# Reading the interface between a minibinder and a Serratia phage-related protein

The binder covers a patch of a Serratia phage-related protein where a helical face meets a stretch of β-strand and nearby loops. This surface mixes hydrophobic side chains, charged groups and exposed backbone. The binder, 63 residues long, lies against it with two helices joined by a loop.

Target sequence: MILNINKAVNTLLSNFSISTTPLAQGQGLNERLFCEGTTSEQSYANMNLRPQGNYSIDFVLVNGTEKDKNSFMIRFSEIIEYFQVEVPHVFRNDFIIVDWIISNQDTHQDKTTGTCTGVFTLNISVIAK

Starting binder sequence: PSFKERAKQRKIKILKFRLKGLDKQREKIKEDGLPGRDEQTLLDNVAKQKRKTRARLKEVENA

Co-folded model of the target and the binder:
Amino acid sequence: MILNINKAVNTLLSNFSISTTPLAQGQGLNERLFCEGTTSEQSYANMNLRPQGNYSIDFVLVNGTEKDKNSFMIRFSEIIEYFQVEVPHVFRNDFIIVDWIISNQDTHQDKTTGTCTGVFTLNISVIAK
Amino acid sequence: PSFKERAKQRKIKILKFRLKGLDKQREKIKEDGLPGRDEQTLLDNVAKQKRKTRARLKEVENA
Repeated sequence: MILNINKAVNTLLSNFSISTTPLAQGQGLNERLFCEGTTSEQSYANMNLRPQGNYSIDFVLVNGTEKDKNSFMIRFSEIIEYFQVEVPHVFRNDFIIVDWIISNQDTHQDKTTGTCTGVFTLNISVIAK
Repeated sequence: PSFKERAKQRKIKILKFRLKGLDKQREKIKEDGLPGRDEQTLLDNVAKQKRKTRARLKEVENA
């Protein structure tokens, strides 16, 4: 189950390399979107006692050259909008999705470097197909 | 538009995309063809999440 979670996460992340070219954005050098970590637990599913995997997947967006936090906030929001639509599409390939939500959204700009960082968590509960 | 209005519009757009994602999940549940009881449980949860999201959207729009 964890290997298929990593596959789904990599699929989500890979789509941004196509949609986030520097020419399309024009602002950022060193923009990166990556999975910082995954926490998991198991529970018994409500559907006829089938095993349910509950995952908390932390994502980080970093832009080292974006000096305008408002522009970073727009980009951060666009990424979350994309995840809202793509999670049910990507995860259904290997899983039955029980529930999912994006939470723990926060942003910060380092005053010394100007680096902007945004974090969010995908909480998703699945049953293996 | 003001900083507060831009933040409000970003929240609205995120919630509208949440509703789109829930619609996609509903379609995928139907495609999976699980036994009717299991399918209905998943569909009921989607409907619940849509109601919560629509209520939140209304609160943000009226703020």

Nothing here is measured: all structures and binding effects are computational predictions. Each mutant is made from the best design so far, called the reference, and compared with it. Swaps are always in the binder, and target residues are labelled as such.

Mutant 1. The swap is Phe17 to Ala, in the first helix, where the ring rests against target Glu81, Gln84 and Val85. For this variant, the predicted affinity improves greatly. Alanine still touches target Glu81 and Gln84 but misses Val85, and binder Lys13 loses its salt bridge to target Glu81. These losses do not explain the gain, though a smaller side chain may let the helix settle more comfortably. This mutant becomes the reference.

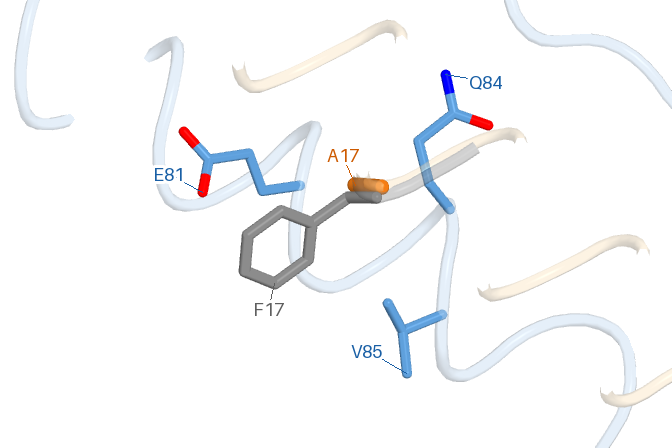
Phe17 to Ala beside target Glu81, Gln84 and Val85, with the old side chain gray, the new one orange and target residues blue. Throughout, dashed lines are the polar contacts of just the one model drawn; the description keeps to bonds found in a majority of the models.

Mutant 2. Glu31 to Gln is paired with Asn45 to His. Glu31, in the first helix, forms a salt bridge with target Arg92, while Asn45, in the second, hydrogen-bonds to the backbone of target Val98. Predicted binding after these swaps is far weaker. The binder cannot be placed with confidence, so its new contacts are unknown. Either the lost charge or the bulkier ring could be responsible.

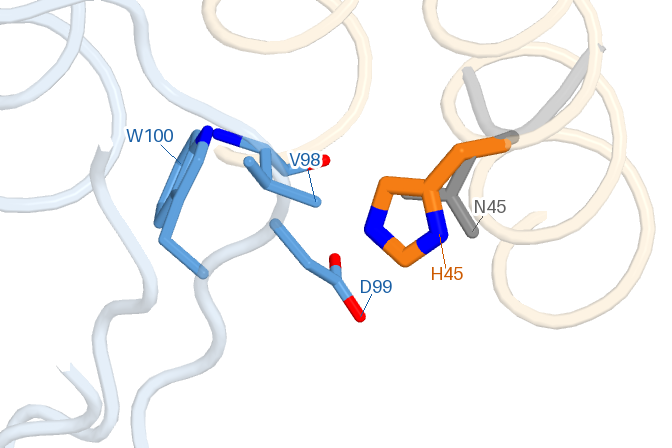
Asn45 to His, overlaid on the reference pose, near target Val98, Asp99 and Trp100.

Mutant 3. Asp38 to Lys reverses the charge of a second-helix residue that touches target Leu49. Our model estimates that the swap sharply diminishes binding, and it offers no reliable arrangement of the complex. Repulsion between lysine and nearby target Arg50 is a plausible cause.

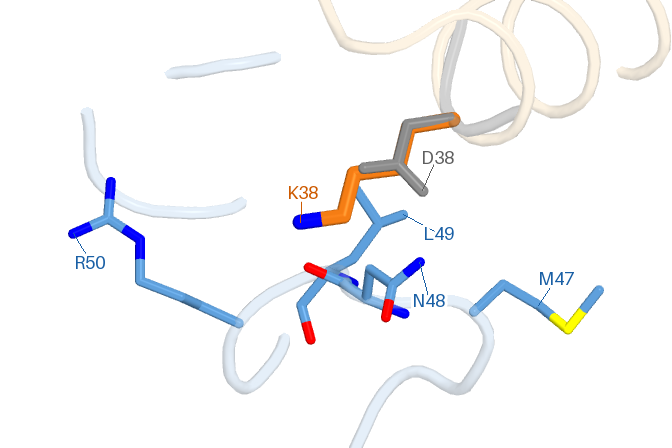
Asp38 to Lys, overlaid on the reference pose, near target Met47, Asn48, Leu49 and Arg50.

Mutant 4. Gln49 to Tyr replaces a second-helix residue lying against target Asp99. With tyrosine in place, modelled binding is much weaker than for the reference. The binder's position becomes uncertain, perhaps because a rigid ring cannot fit where flexible glutamine does.

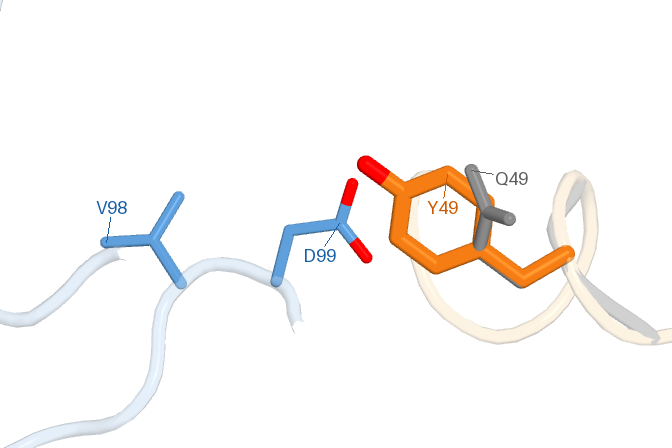
Gln49 to Tyr, overlaid on the reference pose, near target Val98 and Asp99.

Mutant 5. Arg10 to Asn and Arg18 to Ile both alter the first helix. Arg10 lies against target Met73 and Ser77. Arg18 touches target Gln84, Trp100 and Ile101, and hydrogen-bonds to that tryptophan's backbone. With both applied, binding is expected to be greatly reduced. No dependable pose emerges. The shorter side chains probably lack arginine's reach, and isoleucine's cannot hydrogen-bond, but the two effects cannot be separated.

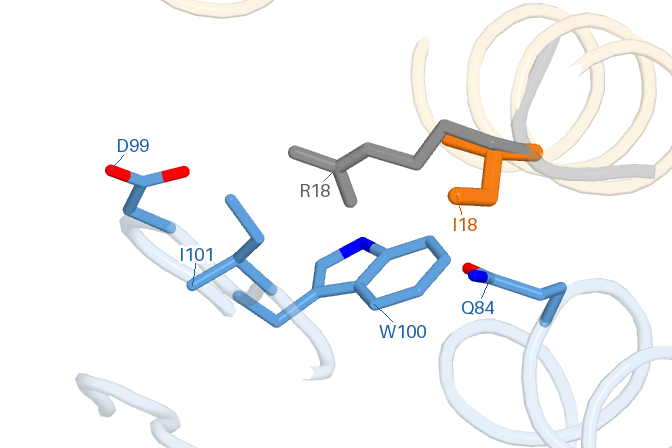
Arg18 to Ile, overlaid on the reference pose, near target Gln84, Asp99, Trp100 and Ile101.

Mutant 6. Arg18 to Val changes the same backbone-bonding arginine, now alongside Lys28 to Gln. Lys28, in the first helix, touches target His89 and the similarly charged Arg92. For this variant, the computed affinity declines steeply, and its placement is unresolved. Removing a like-charge pairing seems unlikely to hurt, so suspicion falls on losing Arg18, although that swap is not tested alone.

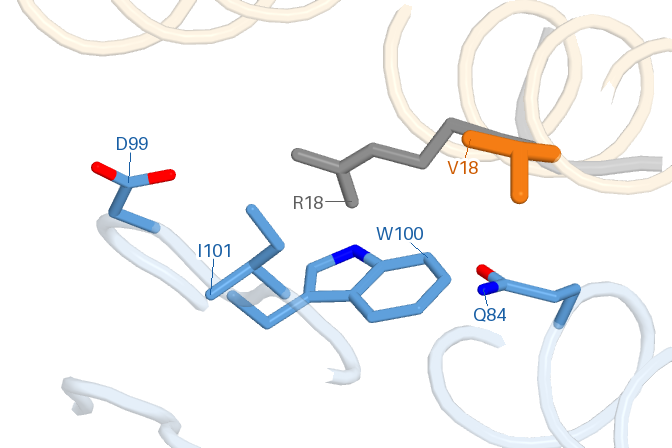
Arg18 to Val near target Gln84, Asp99, Trp100 and Ile101.

Mutant 7. Leu34 to His accompanies Asn45 to Ser. Leu34, in the loop, rests on target Ile96, and Asn45 bonds to the backbone of target Val98. Binding after these swaps is predicted to be much weaker. There is no trustworthy structure to inspect. Histidine may be too polar for its hydrophobic neighbor, serine too short to reach the strand, or both.

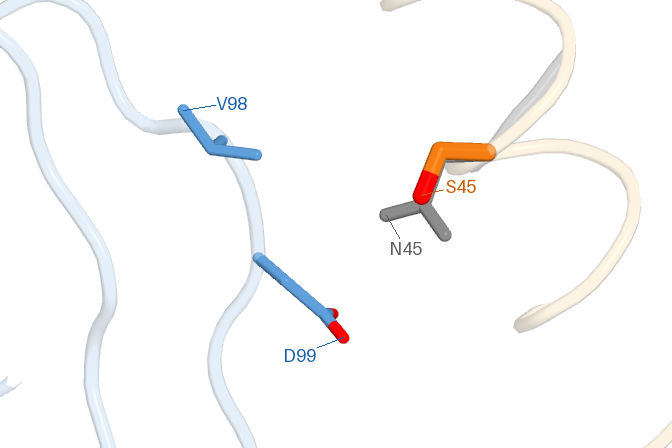
Asn45 to Ser, overlaid on the reference pose, near target Val98 and Asp99.

Mutant 8. Leu22 to Lys changes a first-helix residue that only grazes target Trp100. Our model estimates that this greatly diminishes binding, leaving no well-defined pose. So light a contact hardly explains the loss, but partly burying a charge beside the tryptophan could be costly.

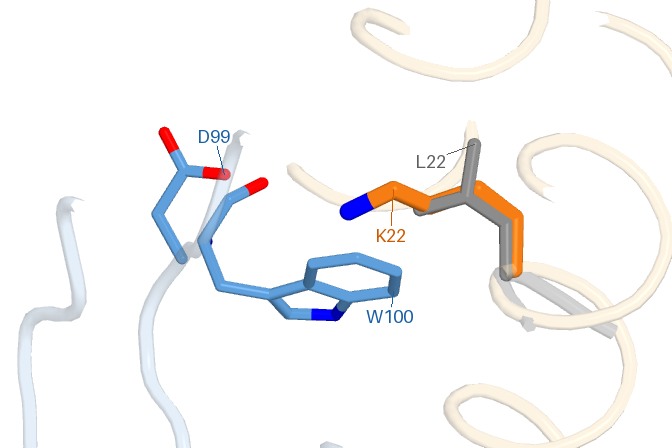
Leu22 to Lys, overlaid on the reference pose, near target Asp99 and Trp100.

Mutant 9. Ile14 to Glu and Lys24 to Leu both sit in the first helix. Ile14 nestles against target Ser77 and Ile80, and Lys24 against target Val85 and Pro88. With these in place, predicted binding is weaker than for the reference. Glu14 keeps target Ile80 and trades Ser77 for a hydrogen bond to Gln105, while Leu24 retains only target Val85. Reduced packing at either site may outweigh the new bond.

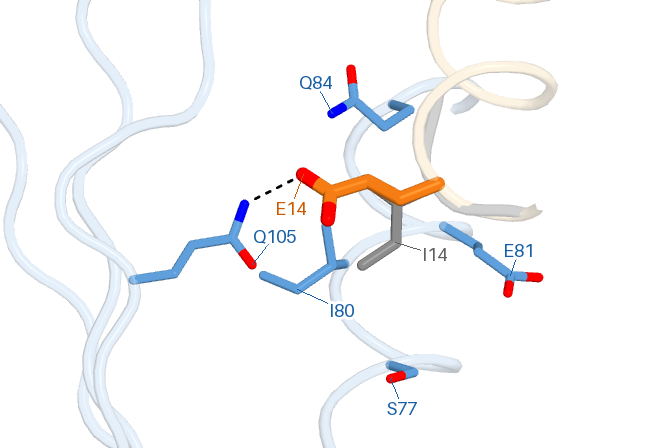
Ile14 to Glu near target Ser77, Ile80, Glu81, Gln84 and Gln105.

Mutant 10. Asn45 to His now comes alone, replacing the amide that bonds to the backbone of target Val98. With this swap applied, binding is expected to be severely reduced. The model again cannot seat the binder, so this swap would suffice to explain mutant 2. Asparagine's length and hydrogen-bonding geometry probably match the strand closely, which also fits the serine result.

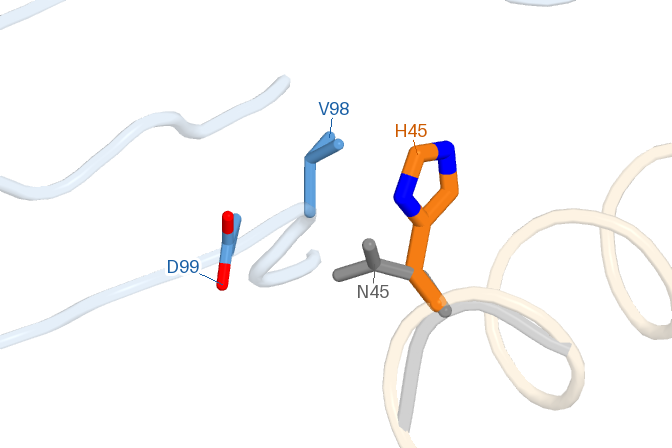
Asn45 to His, overlaid on the reference pose, near target Val98 and Asp99.

Mutant 11. Gln25 to Leu replaces a first-helix residue that touches target Ile97 and hydrogen-bonds to its backbone. For this variant, the modelled affinity declines sharply. The binder shifts, and Leu25 finds no steady partner. Binder Asp32 loses its salt bridge to target Arg92, and binder Asn45 its bond to target Val98. The amide at position 25 probably helps hold the whole binder in register.

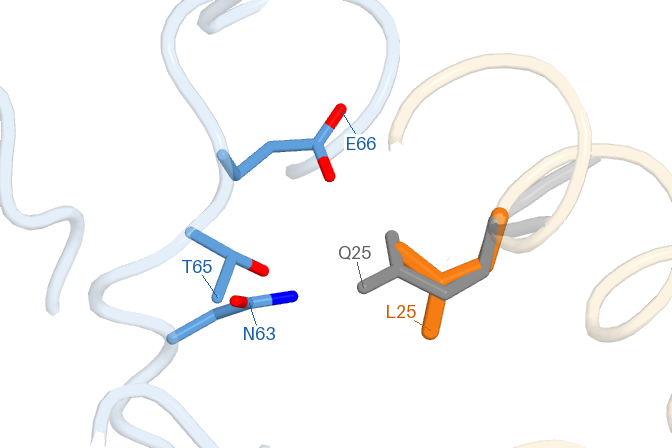
Gln25 to Leu, with the old binder overlaid on the mutant's pose, near target Asn63, Thr65 and Glu66.

Mutant 12. Leu22 to Phe and Asp38 to Leu change residues that respectively brush target Trp100 and rest on target Leu49. Computed binding after these swaps is far weaker, with no convincing placement. The larger ring may crowd the tryptophan, or leucine may suit the partly polar target loop poorly.

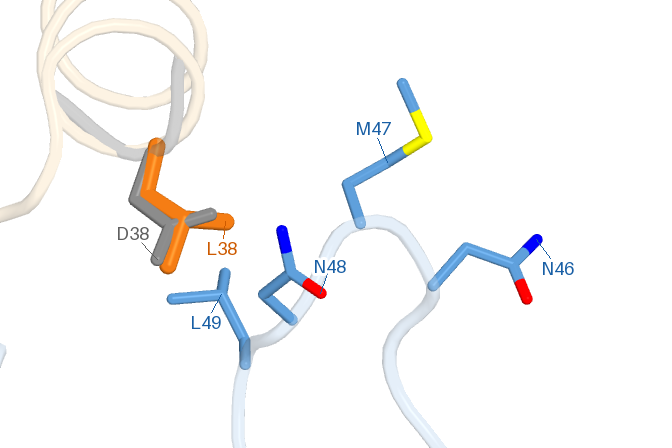
Asp38 to Leu, overlaid on the reference pose, near target Asn46, Met47, Asn48 and Leu49.

Mutant 13. Lys11 to Glu joins Gln25 to Asn in the first helix. Lys11 has no steady target contact, while Gln25 bonds to the backbone of target Ile97. Our model estimates that the pair boosts binding. Asn25 preserves that bond and touches both target Ile97 and Trp100, and binder Arg18 gains a salt bridge to target Asp99. The shorter amide may draw the helix closer. Glu11 has no steady partner but alters the overall charge, so neither swap earns sole credit. Both enter the reference.

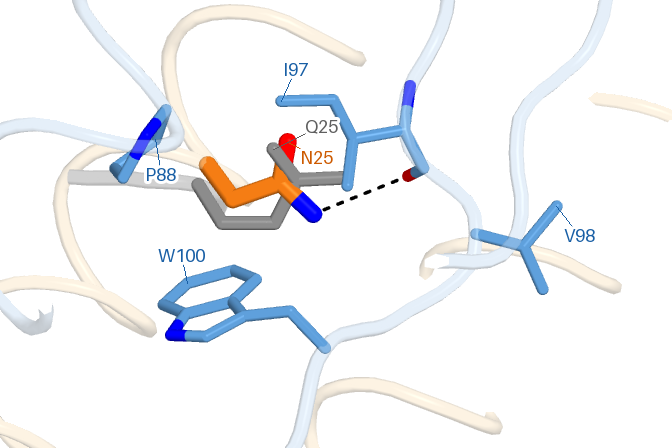
Gln25 to Asn near target Pro88, Ile97, Val98 and Trp100.

Mutant 14. Arg10 to Lys and Asp38 to Glu each preserve charge. Arg10 lies along target Met73 and Ser77, and Asp38 now just brushes target Met47. With both in place, predicted binding is weaker than for the reference. Lys10 touches target Ile74 and Ser77, and Glu38 forms a salt bridge with target Arg50. Meanwhile, binder Arg6 loses a hydrogen bond to target Asn70, and binder Ile14 loses contact with target Ser77. Loosening the first helix may cost more than the new bridge supplies.

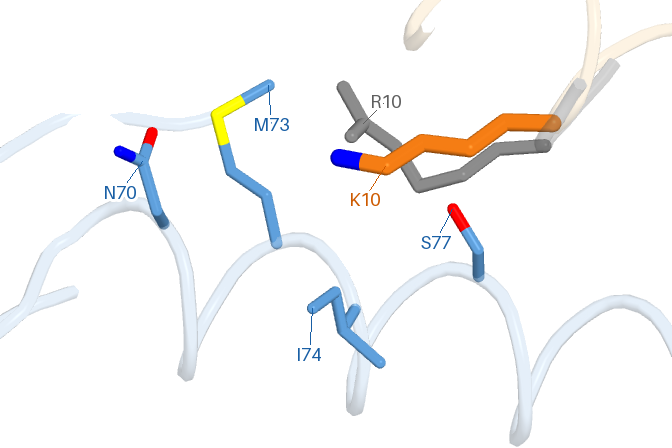
Arg10 to Lys near target Asn70, Met73, Ile74 and Ser77.

Mutant 15. Leu22 to Ile reshapes a side chain that now rests against target Trp100. With isoleucine applied, binding is expected to be roughly maintained. Contact with the tryptophan becomes slight, binder Leu42 moves from target Val98 to Ile96, and binder Gln49 gains a hydrogen bond to the backbone of target Val98. These adjustments may cancel out. The reference keeps leucine.

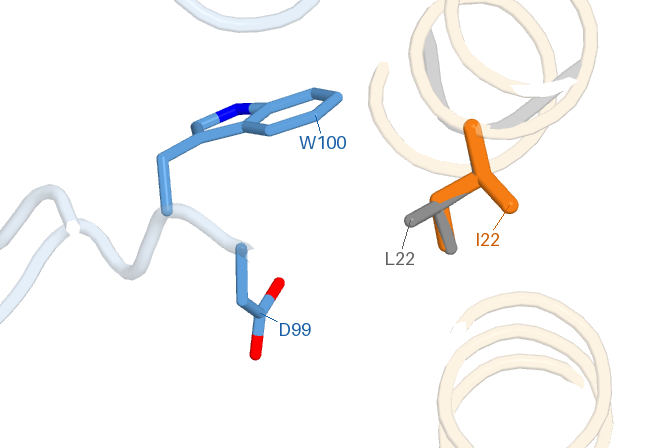
Leu22 to Ile near target Asp99 and Trp100.

Mutant 16. Lys28 to Tyr replaces the positive side chain lying against target Arg92. For this variant, the predicted affinity improves. Tyrosine fits against target Pro88, His89 and Arg92 and hydrogen-bonds to the histidine. Binder Asn25 takes over from Lys24 in touching target Pro88, and binder Asp32 gains packing against target Lys129. Broader contact and relief of charge repulsion probably both contribute. The swap is kept.

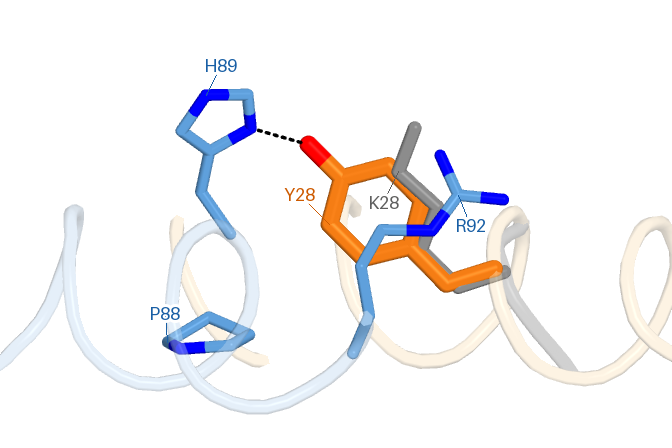
Lys28 to Tyr near target Pro88, His89 and Arg92.

The best design overall is mutant 16, which carries Lys11 to Glu, Phe17 to Ala, Gln25 to Asn and Lys28 to Tyr. Its interface is confidently modelled, and its predicted binding is far stronger than that of the start.

Final binder sequence: PSFKERAKQREIKILKARLKGLDKNREYIKEDGLPGRDEQTLLDNVAKQKRKTRARLKEVENA

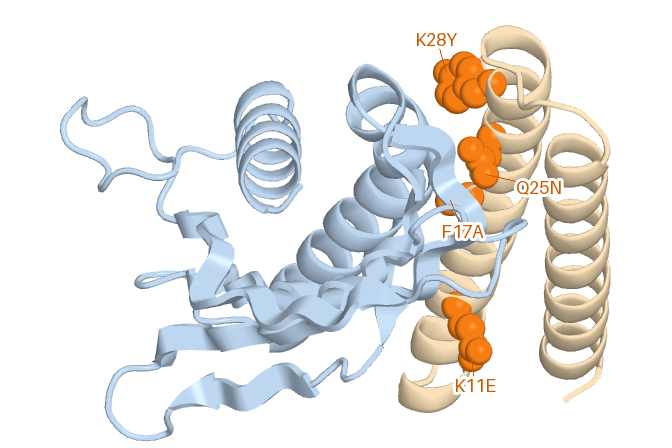
The whole final complex, with the target pale blue, the binder pale orange and side chains that differ from the start as orange spheres.

Against this target, the predictions favor polar side chains that reach the strand's backbone: binder Asn25 to target Ile97, binder Asn45 to target Val98 and, on less direct evidence, binder Arg18 to target Trp100. Along the target's helical face, they favor a small residue at binder position 17 and tyrosine at 28, probably with Arg10 and Ile14 retained. Position 22 suits an aliphatic side chain, either leucine or isoleucine. The best design also holds acids at 31 and 32 against target Arg92, and leucines at 34 and 42 against hydrophobic target residues, though none of these is tested alone.

The predictions argue against lysine at binder positions 22 or 38, bulky rings at 17, 45 or 49, and trading a backbone-bonding side chain for a hydrophobic one. They also caution against adding a hydrogen bond or salt bridge at the expense of existing packing.